Engineer: The target is a glyoxalase-like domain-containing protein: MTTEGIDAVFLTTHNWGKAAGFFQALGYELDFETDHHSGQLRSRSGPTVFVAEVPADQEPQARMVLKVPDEEAFRARPGVEVVTPFEDTHYGTREMTVRDPDGRLWSLQAPGKG

The starting minibinder is: GRSLEEKYEIVRAVVQFAEFFGLSDRELRRMIEPSIDWTDETFLRLARAFAERGDDGLLARLARIFARQ

Structure prediction before any mutation:
């Protein structure tokens, strides 16, 4: 069993309005906007993008979520650096964190146990 | 006003964002509270939606997030 690919991207920005405008100019639509300089963008298909404003002294960052449809069938191959094995998140999923060869963290998200 | 489903999606996305980027409960509250009109009914409906998804930890965190400073 492998992942089903990128399911979501989480970005920080210095200016919500400009970031949202950038994605809309590329054909994304606003799924929702919070009342705190953040929101979610979605194209016709593909992963969602959530963007939130952070102070100007923080470099913009990105975190990517890979979809794992079934935690119990998933096995990371021996070459994958697992930072944290599957554990419960506070938003209803199971999450494994892995590190790529350049040191980036990836969130592998599976459905919560229910 | 926002639908219950939109409120659910906002809370879920913001909590996930906060965990990825290490936001405190206070910072997380600042992101959520303006977008949600918290009534007893709204809280109970969101709690039911999260519980149906196995999100008992989120319920505990929401209760802490909305505690007074």
């Amino acid at each position: 069993m492998t992942t089903e690919g990128i399911d979501a991207v989480f970005l920080t920005t210095h200016n919500w309005g400009k970031a949202a405008g950038f994605f809309q100019a590329l054909g994304y639509e606003l799924d929702f906007e919070t009342d705190h300089h953040s929101g979610q963008l979605r194209s016709r298909s593909g992963p969602t993008v959530f963007v939130a404003e952070v102070p100007a002294d923080q470099e913009p960052q990105a975190r990517m979520v890979l979809k794992v449809p079934d935690e119990e069938a998933f096995r990371a191959r021996p070459g994958v650096e697992v930072v944290t094995p599957f554990e419960d998140t506070h938003y209803g999923t199971r999450e494994m964190t892995v590190r790529d060869p350049d040191g980036r963290l990836w969130s592998l998200q599976a459905p919560g146990k229910g | 006003g926002r639908s219950l489903e939109e409120k659910y999606e906002i809370v879920r996305a913001v909590v996930q964002f906060a965990e990825f980027f290490g936001l405190s409960d206070r910072e997380l509250r600042r992101m959520i509270e303006p977008s949600i009109d918290w009534t007893d009914e709204t809280f109970l409906r969101l709690a039911r939606a999260f519980a149906e998804r196995g999100d008992d930890g989120l319920l505990a965190r929401l209760a802490r997030i909305f505690a007074r400073q």

Analyst: Every structure and binding effect here is computed, not measured.

Engineer: How would the binder fare with asparagine in place of Asp55?

Analyst: Likely better, so this becomes the parent sequence. The loop residue still touches target Gly92, but its backbone hydrogen-bond partner switches from Gly92 to Tyr91, displacing binder Arg12. Unlike aspartate, asparagine can donate to a carbonyl, which may explain the gain.

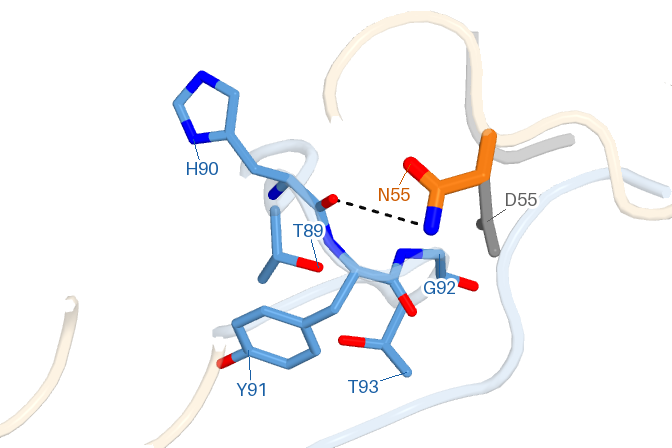
Asparagine in place of Asp55 near target Tyr91 and Gly92, with the old side chain gray, the new orange and target residues blue. Throughout, dashed lines are the polar contacts of just the one model drawn; the text goes by what most predictions agree on, which may be fewer bonds.

Engineer: Do arginines in place of Glu9 and Glu19, with serines in place of Ala13 and Phe20, make it stickier?

Analyst: No, it is predicted to be less sticky. Arg9 pairs with target Asp31, Arg19 with Glu87 and Glu95, and Ser13 bonds to Gln40. But position 19 gives up target His90, and Ser20 abandons Phe10, Val65 and Ser107. Exposed salt bridges may not repay the lost aromatic packing.

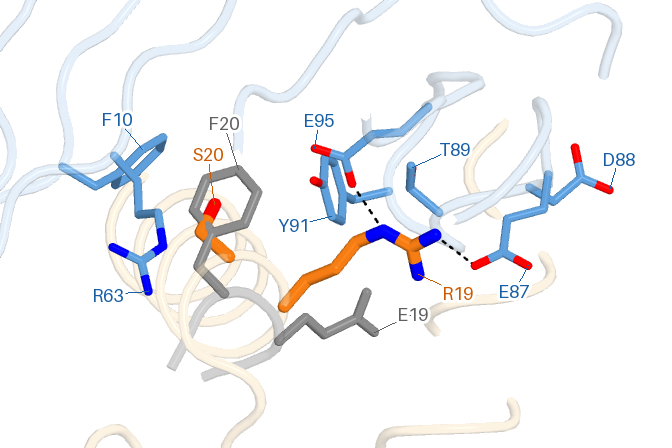
Serine in place of Phe20 and arginine in place of Glu19, near target Phe10, Arg63, Glu87 and Glu95.

Engineer: Do tyrosine in place of Phe17, methionine in place of Phe20 and histidine in place of Asn55 weaken binding?

Analyst: No, it looks equally effective in the prediction, and the parent stays. Tyr17 keeps the same target partners and Met20 still covers target Phe10 and Val65, though His55 loses the hydrogen bond to Tyr91. Similar bulk seems tolerated.

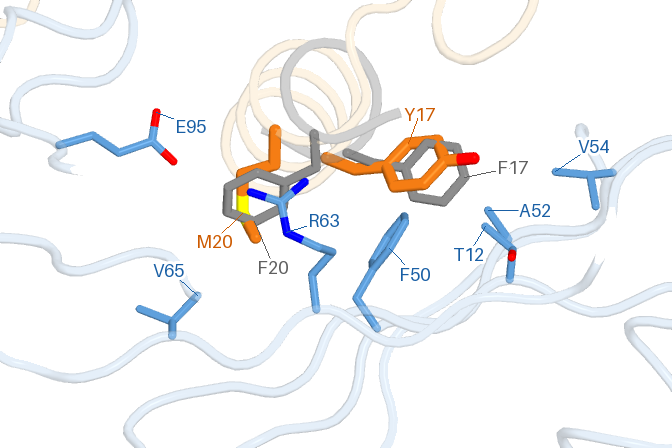
Methionine in place of Phe20 and tyrosine in place of Phe17, near target Thr12, Phe50 and Val65.

Engineer: What about glutamate in place of Arg2, phenylalanine in place of Glu19, alanine in place of Pro34 and isoleucine in place of Leu58?

Analyst: Likely far worse, with no reliable binding arrangement. Glu2 would reverse the charge facing target Asp35, and Phe19 cannot supply the side-chain hydrogen bond to target His90. Either could hurt, but neither is isolated.

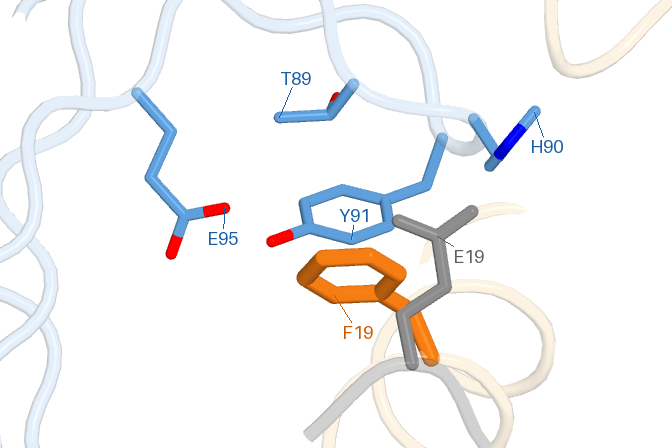
Phenylalanine in place of Glu19, near target His90 and Tyr91.

Engineer: Is it stickier with leucine in place of Val14, glutamate in place of Arg30 and serine in place of Pro34?

Analyst: Yes, the prediction is stickier, and all three carry forward. Position 14 still meets target Phe50. Position 30 leaves target His36, while Ser34 moves there from Asp35, and binder Ser35 now bonds to Asp35 backbone to backbone. Removing proline may help the second helix settle against this loop.

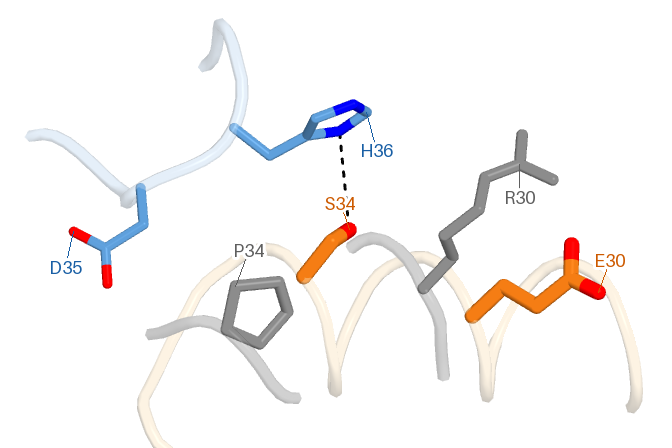
Serine in place of Pro34 and glutamate in place of Arg30, near target Asp35 and His36.

Engineer: Does glutamine in place of Ser35 make it less effective?

Analyst: Yes, it is predicted to be much less effective, and cannot be placed with confidence. Serine nestles against target Thr34 while its backbone bonds to Asp35. A longer side chain may disturb that close fit.

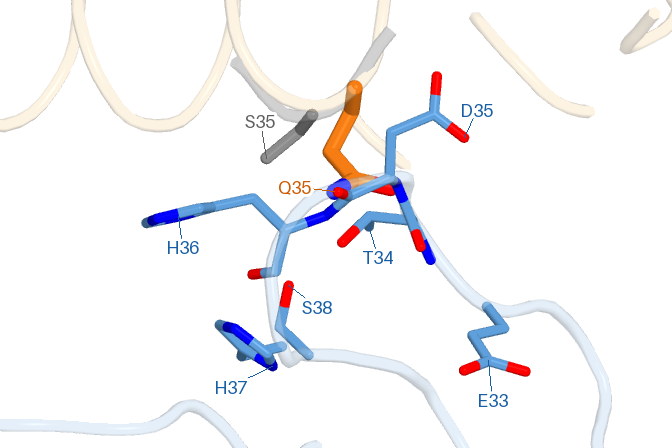
Glutamine in place of Ser35, laid onto the earlier pose near target Thr34 and Asp35.

Engineer: How would alanine in place of Gly57 and glutamate in place of Arg64 fare?

Analyst: Likely better, and both join the parent sequence. Glycine only grazes target His90, whereas alanine rests against it and generally favors a helix. Position 64 stays off the interface, so any contribution from it is presumably indirect.

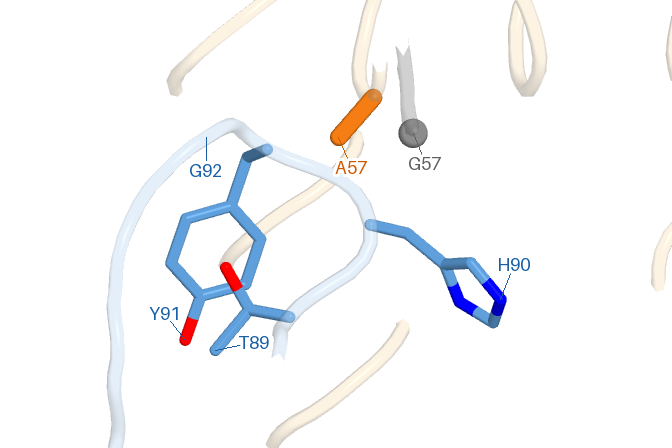
Alanine in place of Gly57, near target Thr89 and His90.

Engineer: Is it stickier with valine in place of Glu6, isoleucine in place of Arg12, and leucines in place of Ala13 and Phe20?

Analyst: No, less sticky by prediction. Leu13 adds target Phe10 and Phe32, but Val6 hardly reaches Phe32, Ile12 only brushes Tyr91, and Leu20 loses Val65 and Ser107. Extra hydrophobicity apparently cannot replace reach.

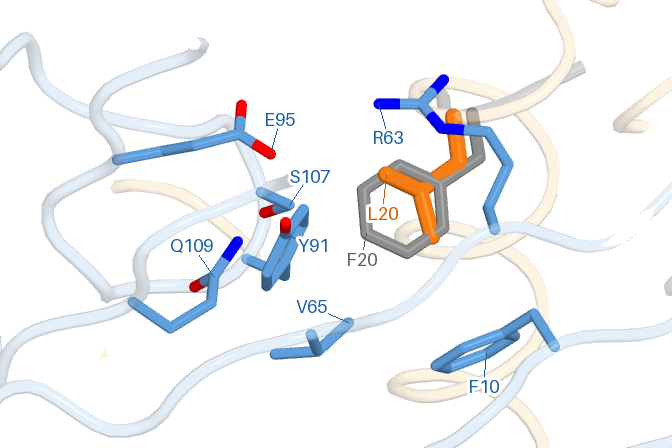
Leucine in place of Phe20, near target Phe10, Val65 and Ser107.

Engineer: Does lysine in place of Arg61 weaken it?

Analyst: Yes, predicted binding falls sharply. Arginine lies against target His90, while lysine finds no lasting partner. Binder Arg2 also shifts from target Glu33 and Asp35 to Asp31. The loss may therefore reflect wider repositioning as well as the missing His90 contact.

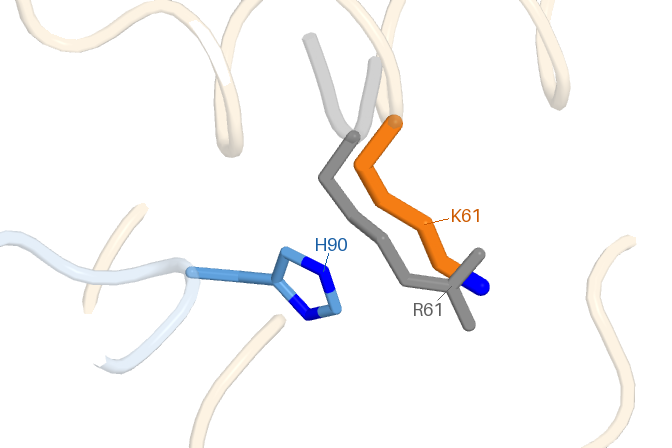
Lysine in place of Arg61, near target His90.

Engineer: How about leucine in place of Lys7, arginine in place of Glu9, aspartate in place of Glu19 and proline in place of Asp56?

Analyst: Likely better, and all four are kept. Arg9 retains target Phe32 and gains a salt bridge to Asp31, despite nearby Arg42. Asp19 preserves the hydrogen bond to target His90, Pro56 skims Gly114, and Leu7 has no steady partner. The salt bridge is a plausible contributor, this time with Phe20 intact.

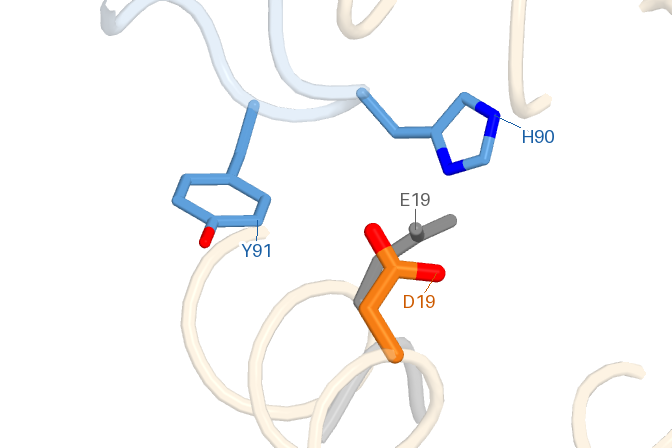
Aspartate in place of Glu19, near target His90 and Tyr91.

Engineer: Do tyrosine in place of Arg2, aspartate in place of Arg9, alanine in place of Ser35 and glutamate in place of Pro56 make it stickier?

Analyst: No, less sticky in the model. The salt bridges to target Asp31 and Asp35 disappear, and Ala35 moves from target Thr34 and Asp35 to Phe32. This acidic stretch probably prefers positive partners, though the serine change could matter too.

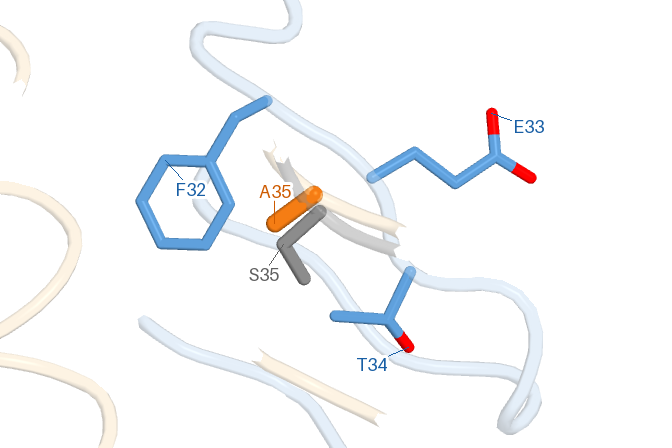
Alanine in place of Ser35 near target Phe32 and Thr34, with the old binder laid onto the new pose.

Engineer: Is it less effective with tyrosine in place of Arg2, serine in place of Asp19, glutamine in place of Ser35 and asparagine in place of Leu58?

Analyst: Yes, far less, the prediction suggests. Tyr2 loses the salt bridge to target Asp35, and positions 19 and 58 lose their hydrogen bonds with target His90. Gln35 bonds to Asp35 and Asn58 to Tyr91, evidently without compensating.

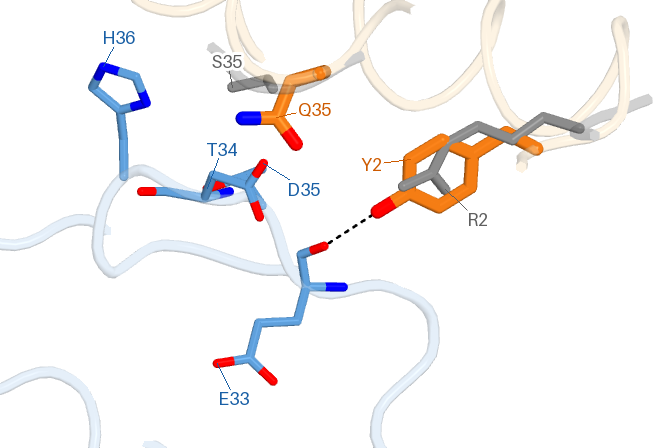
Glutamine in place of Ser35 and tyrosine in place of Arg2 near target Glu33 and Asp35, with the old binder laid onto the new pose.

Engineer: How would it fare with isoleucine in place of the binder's Phe50 and lysine in place of Arg61?

Analyst: Likely on par with the parent, which stays. Position 50 is off the interface, and here Lys61 keeps target His90. Lysine's earlier penalty seems to depend on the surrounding sequence, for reasons the contacts leave open.

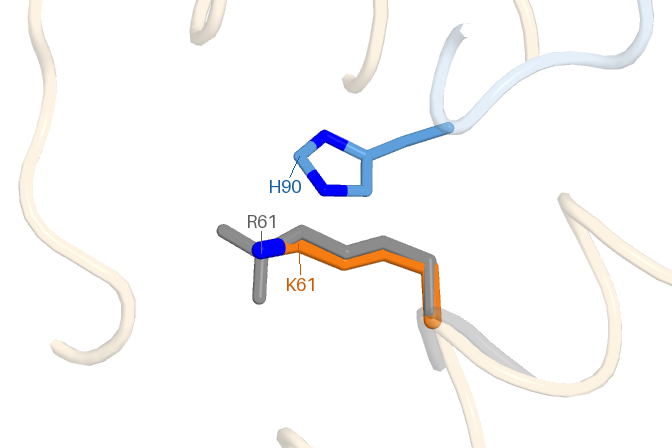
Lysine in place of Arg61, beside target His90.

Engineer: Do lysine in place of Arg9, leucine in place of Ala13 and tryptophan in place of Phe17 make it stickier?

Analyst: No, predicted stickiness is about equal, so none is kept. Leu13 adds target Phe10 and Phe32, while Trp17 reaches Val54 and bonds to the Leu11 backbone. Lys9 loses target Asp31 and Phe32, so gains and losses may cancel.

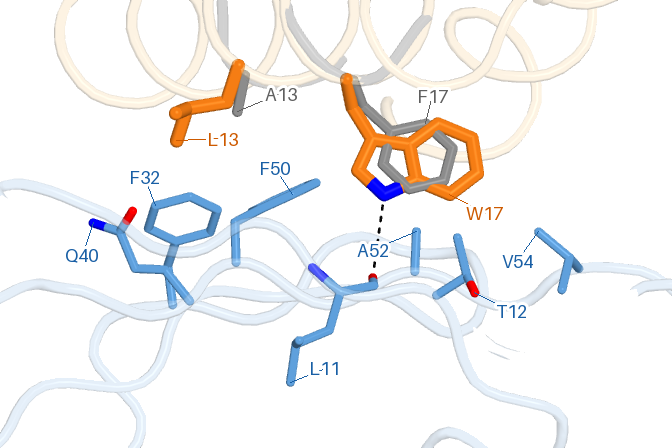
Tryptophan in place of Phe17 and leucine in place of Ala13, near target Leu11, Phe32, Phe50 and Val54.

Engineer: Is binding weaker with histidine in place of Arg2, isoleucine in place of Phe17, glutamate in place of Phe20 and asparagine in place of Ile36?

Analyst: Yes, the prediction is much weaker, with no dependable pose. Both rings normally cover target Phe10, and Glu20 would bring charge onto that nonpolar patch. Losing Arg2's salt bridge may add to the damage.

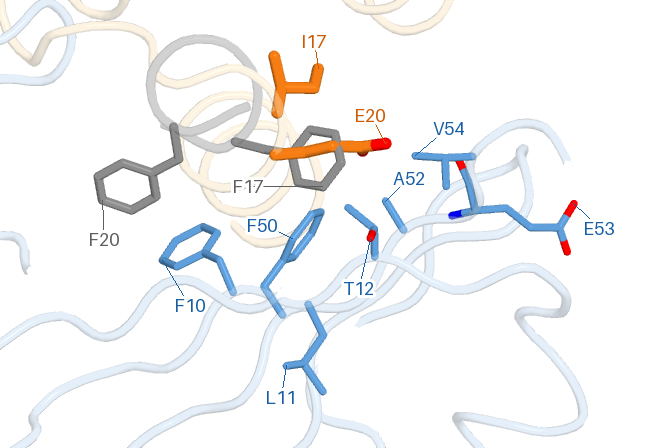
Glutamate in place of Phe20 and isoleucine in place of Phe17, laid onto the earlier pose near target Phe10, Thr12 and Phe50.

Engineer: How would alanine in place of Ser35 fare alongside lysine in place of Arg61?

Analyst: Likely worse. Lys61 holds target His90, but Ala35 trades Thr34 and Asp35 for Phe32, and binder Arg2 loses target Glu33 and Asp35.

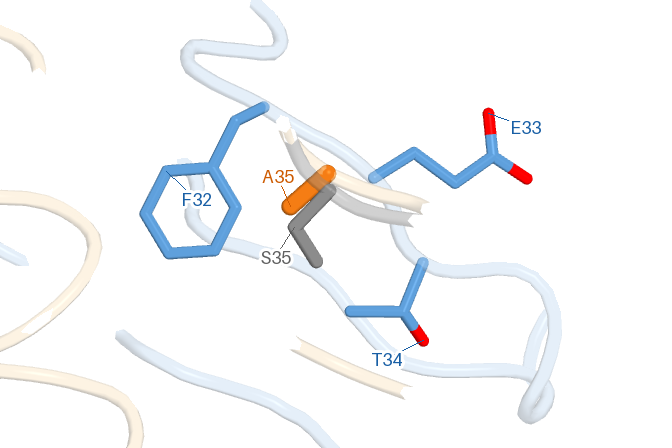
Alanine in place of Ser35 near target Phe32 and Glu33, with the old binder laid onto the new pose.

Engineer: Is it stickier with only alanine in place of Ser35?

Analyst: No, it is again predicted to be less sticky. The same shift and Arg2 losses appear, so this mutation suffices to cause them. With both alanine and glutamine faring poorly, serine's small size and polarity may together position the binder on this loop.

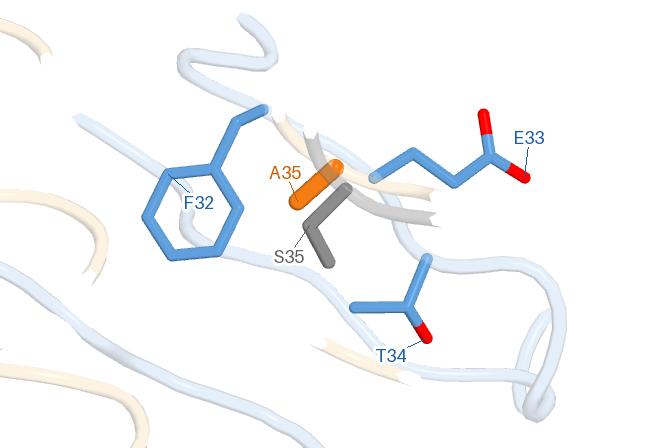
Alanine in place of Ser35 near target Phe32, Glu33 and Thr34, with the old binder laid onto the new pose.

Engineer: Which sequence comes out best overall?

Analyst: The parent sequence that gained Leu7, Arg9, Asp19 and Pro56. It is predicted to bind far better than the start, with a confidently modelled interface: GRSLEELYRIVRALVQFADFFGLSDRELREMIESSIDWTDETFLRLARAFAERGNPALLARLAEIFARQ

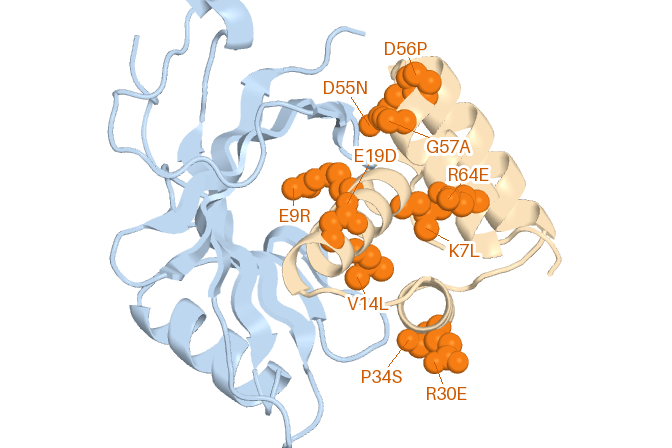
The final complex, with the target pale blue, the binder pale orange and side chains that differ from the start as orange spheres.

Engineer: What does this target want from a binder?

Analyst: The predictions favor large nonpolar side chains at binder positions 17, 20 and 21, over the target strands around Phe10. Tyrosine or tryptophan at 17 and methionine at 20 appear tolerated in combination with other mutations. They favor arginines at 2 and 9 facing target Asp35 and Asp31, and serine at 35 beside Thr34. Around target His90 and Tyr91, they favor an acidic residue at 19, asparagine at 55, leucine at 58 and, as the safer choice, arginine at 61.

The clearest change to avoid is replacing Ser35 with alanine or glutamine. Variants that remove Arg2, put serine, leucine or glutamate at 20, or drop the acid at 19 also fare worse in the predictions, although always with other mutations sharing the blame.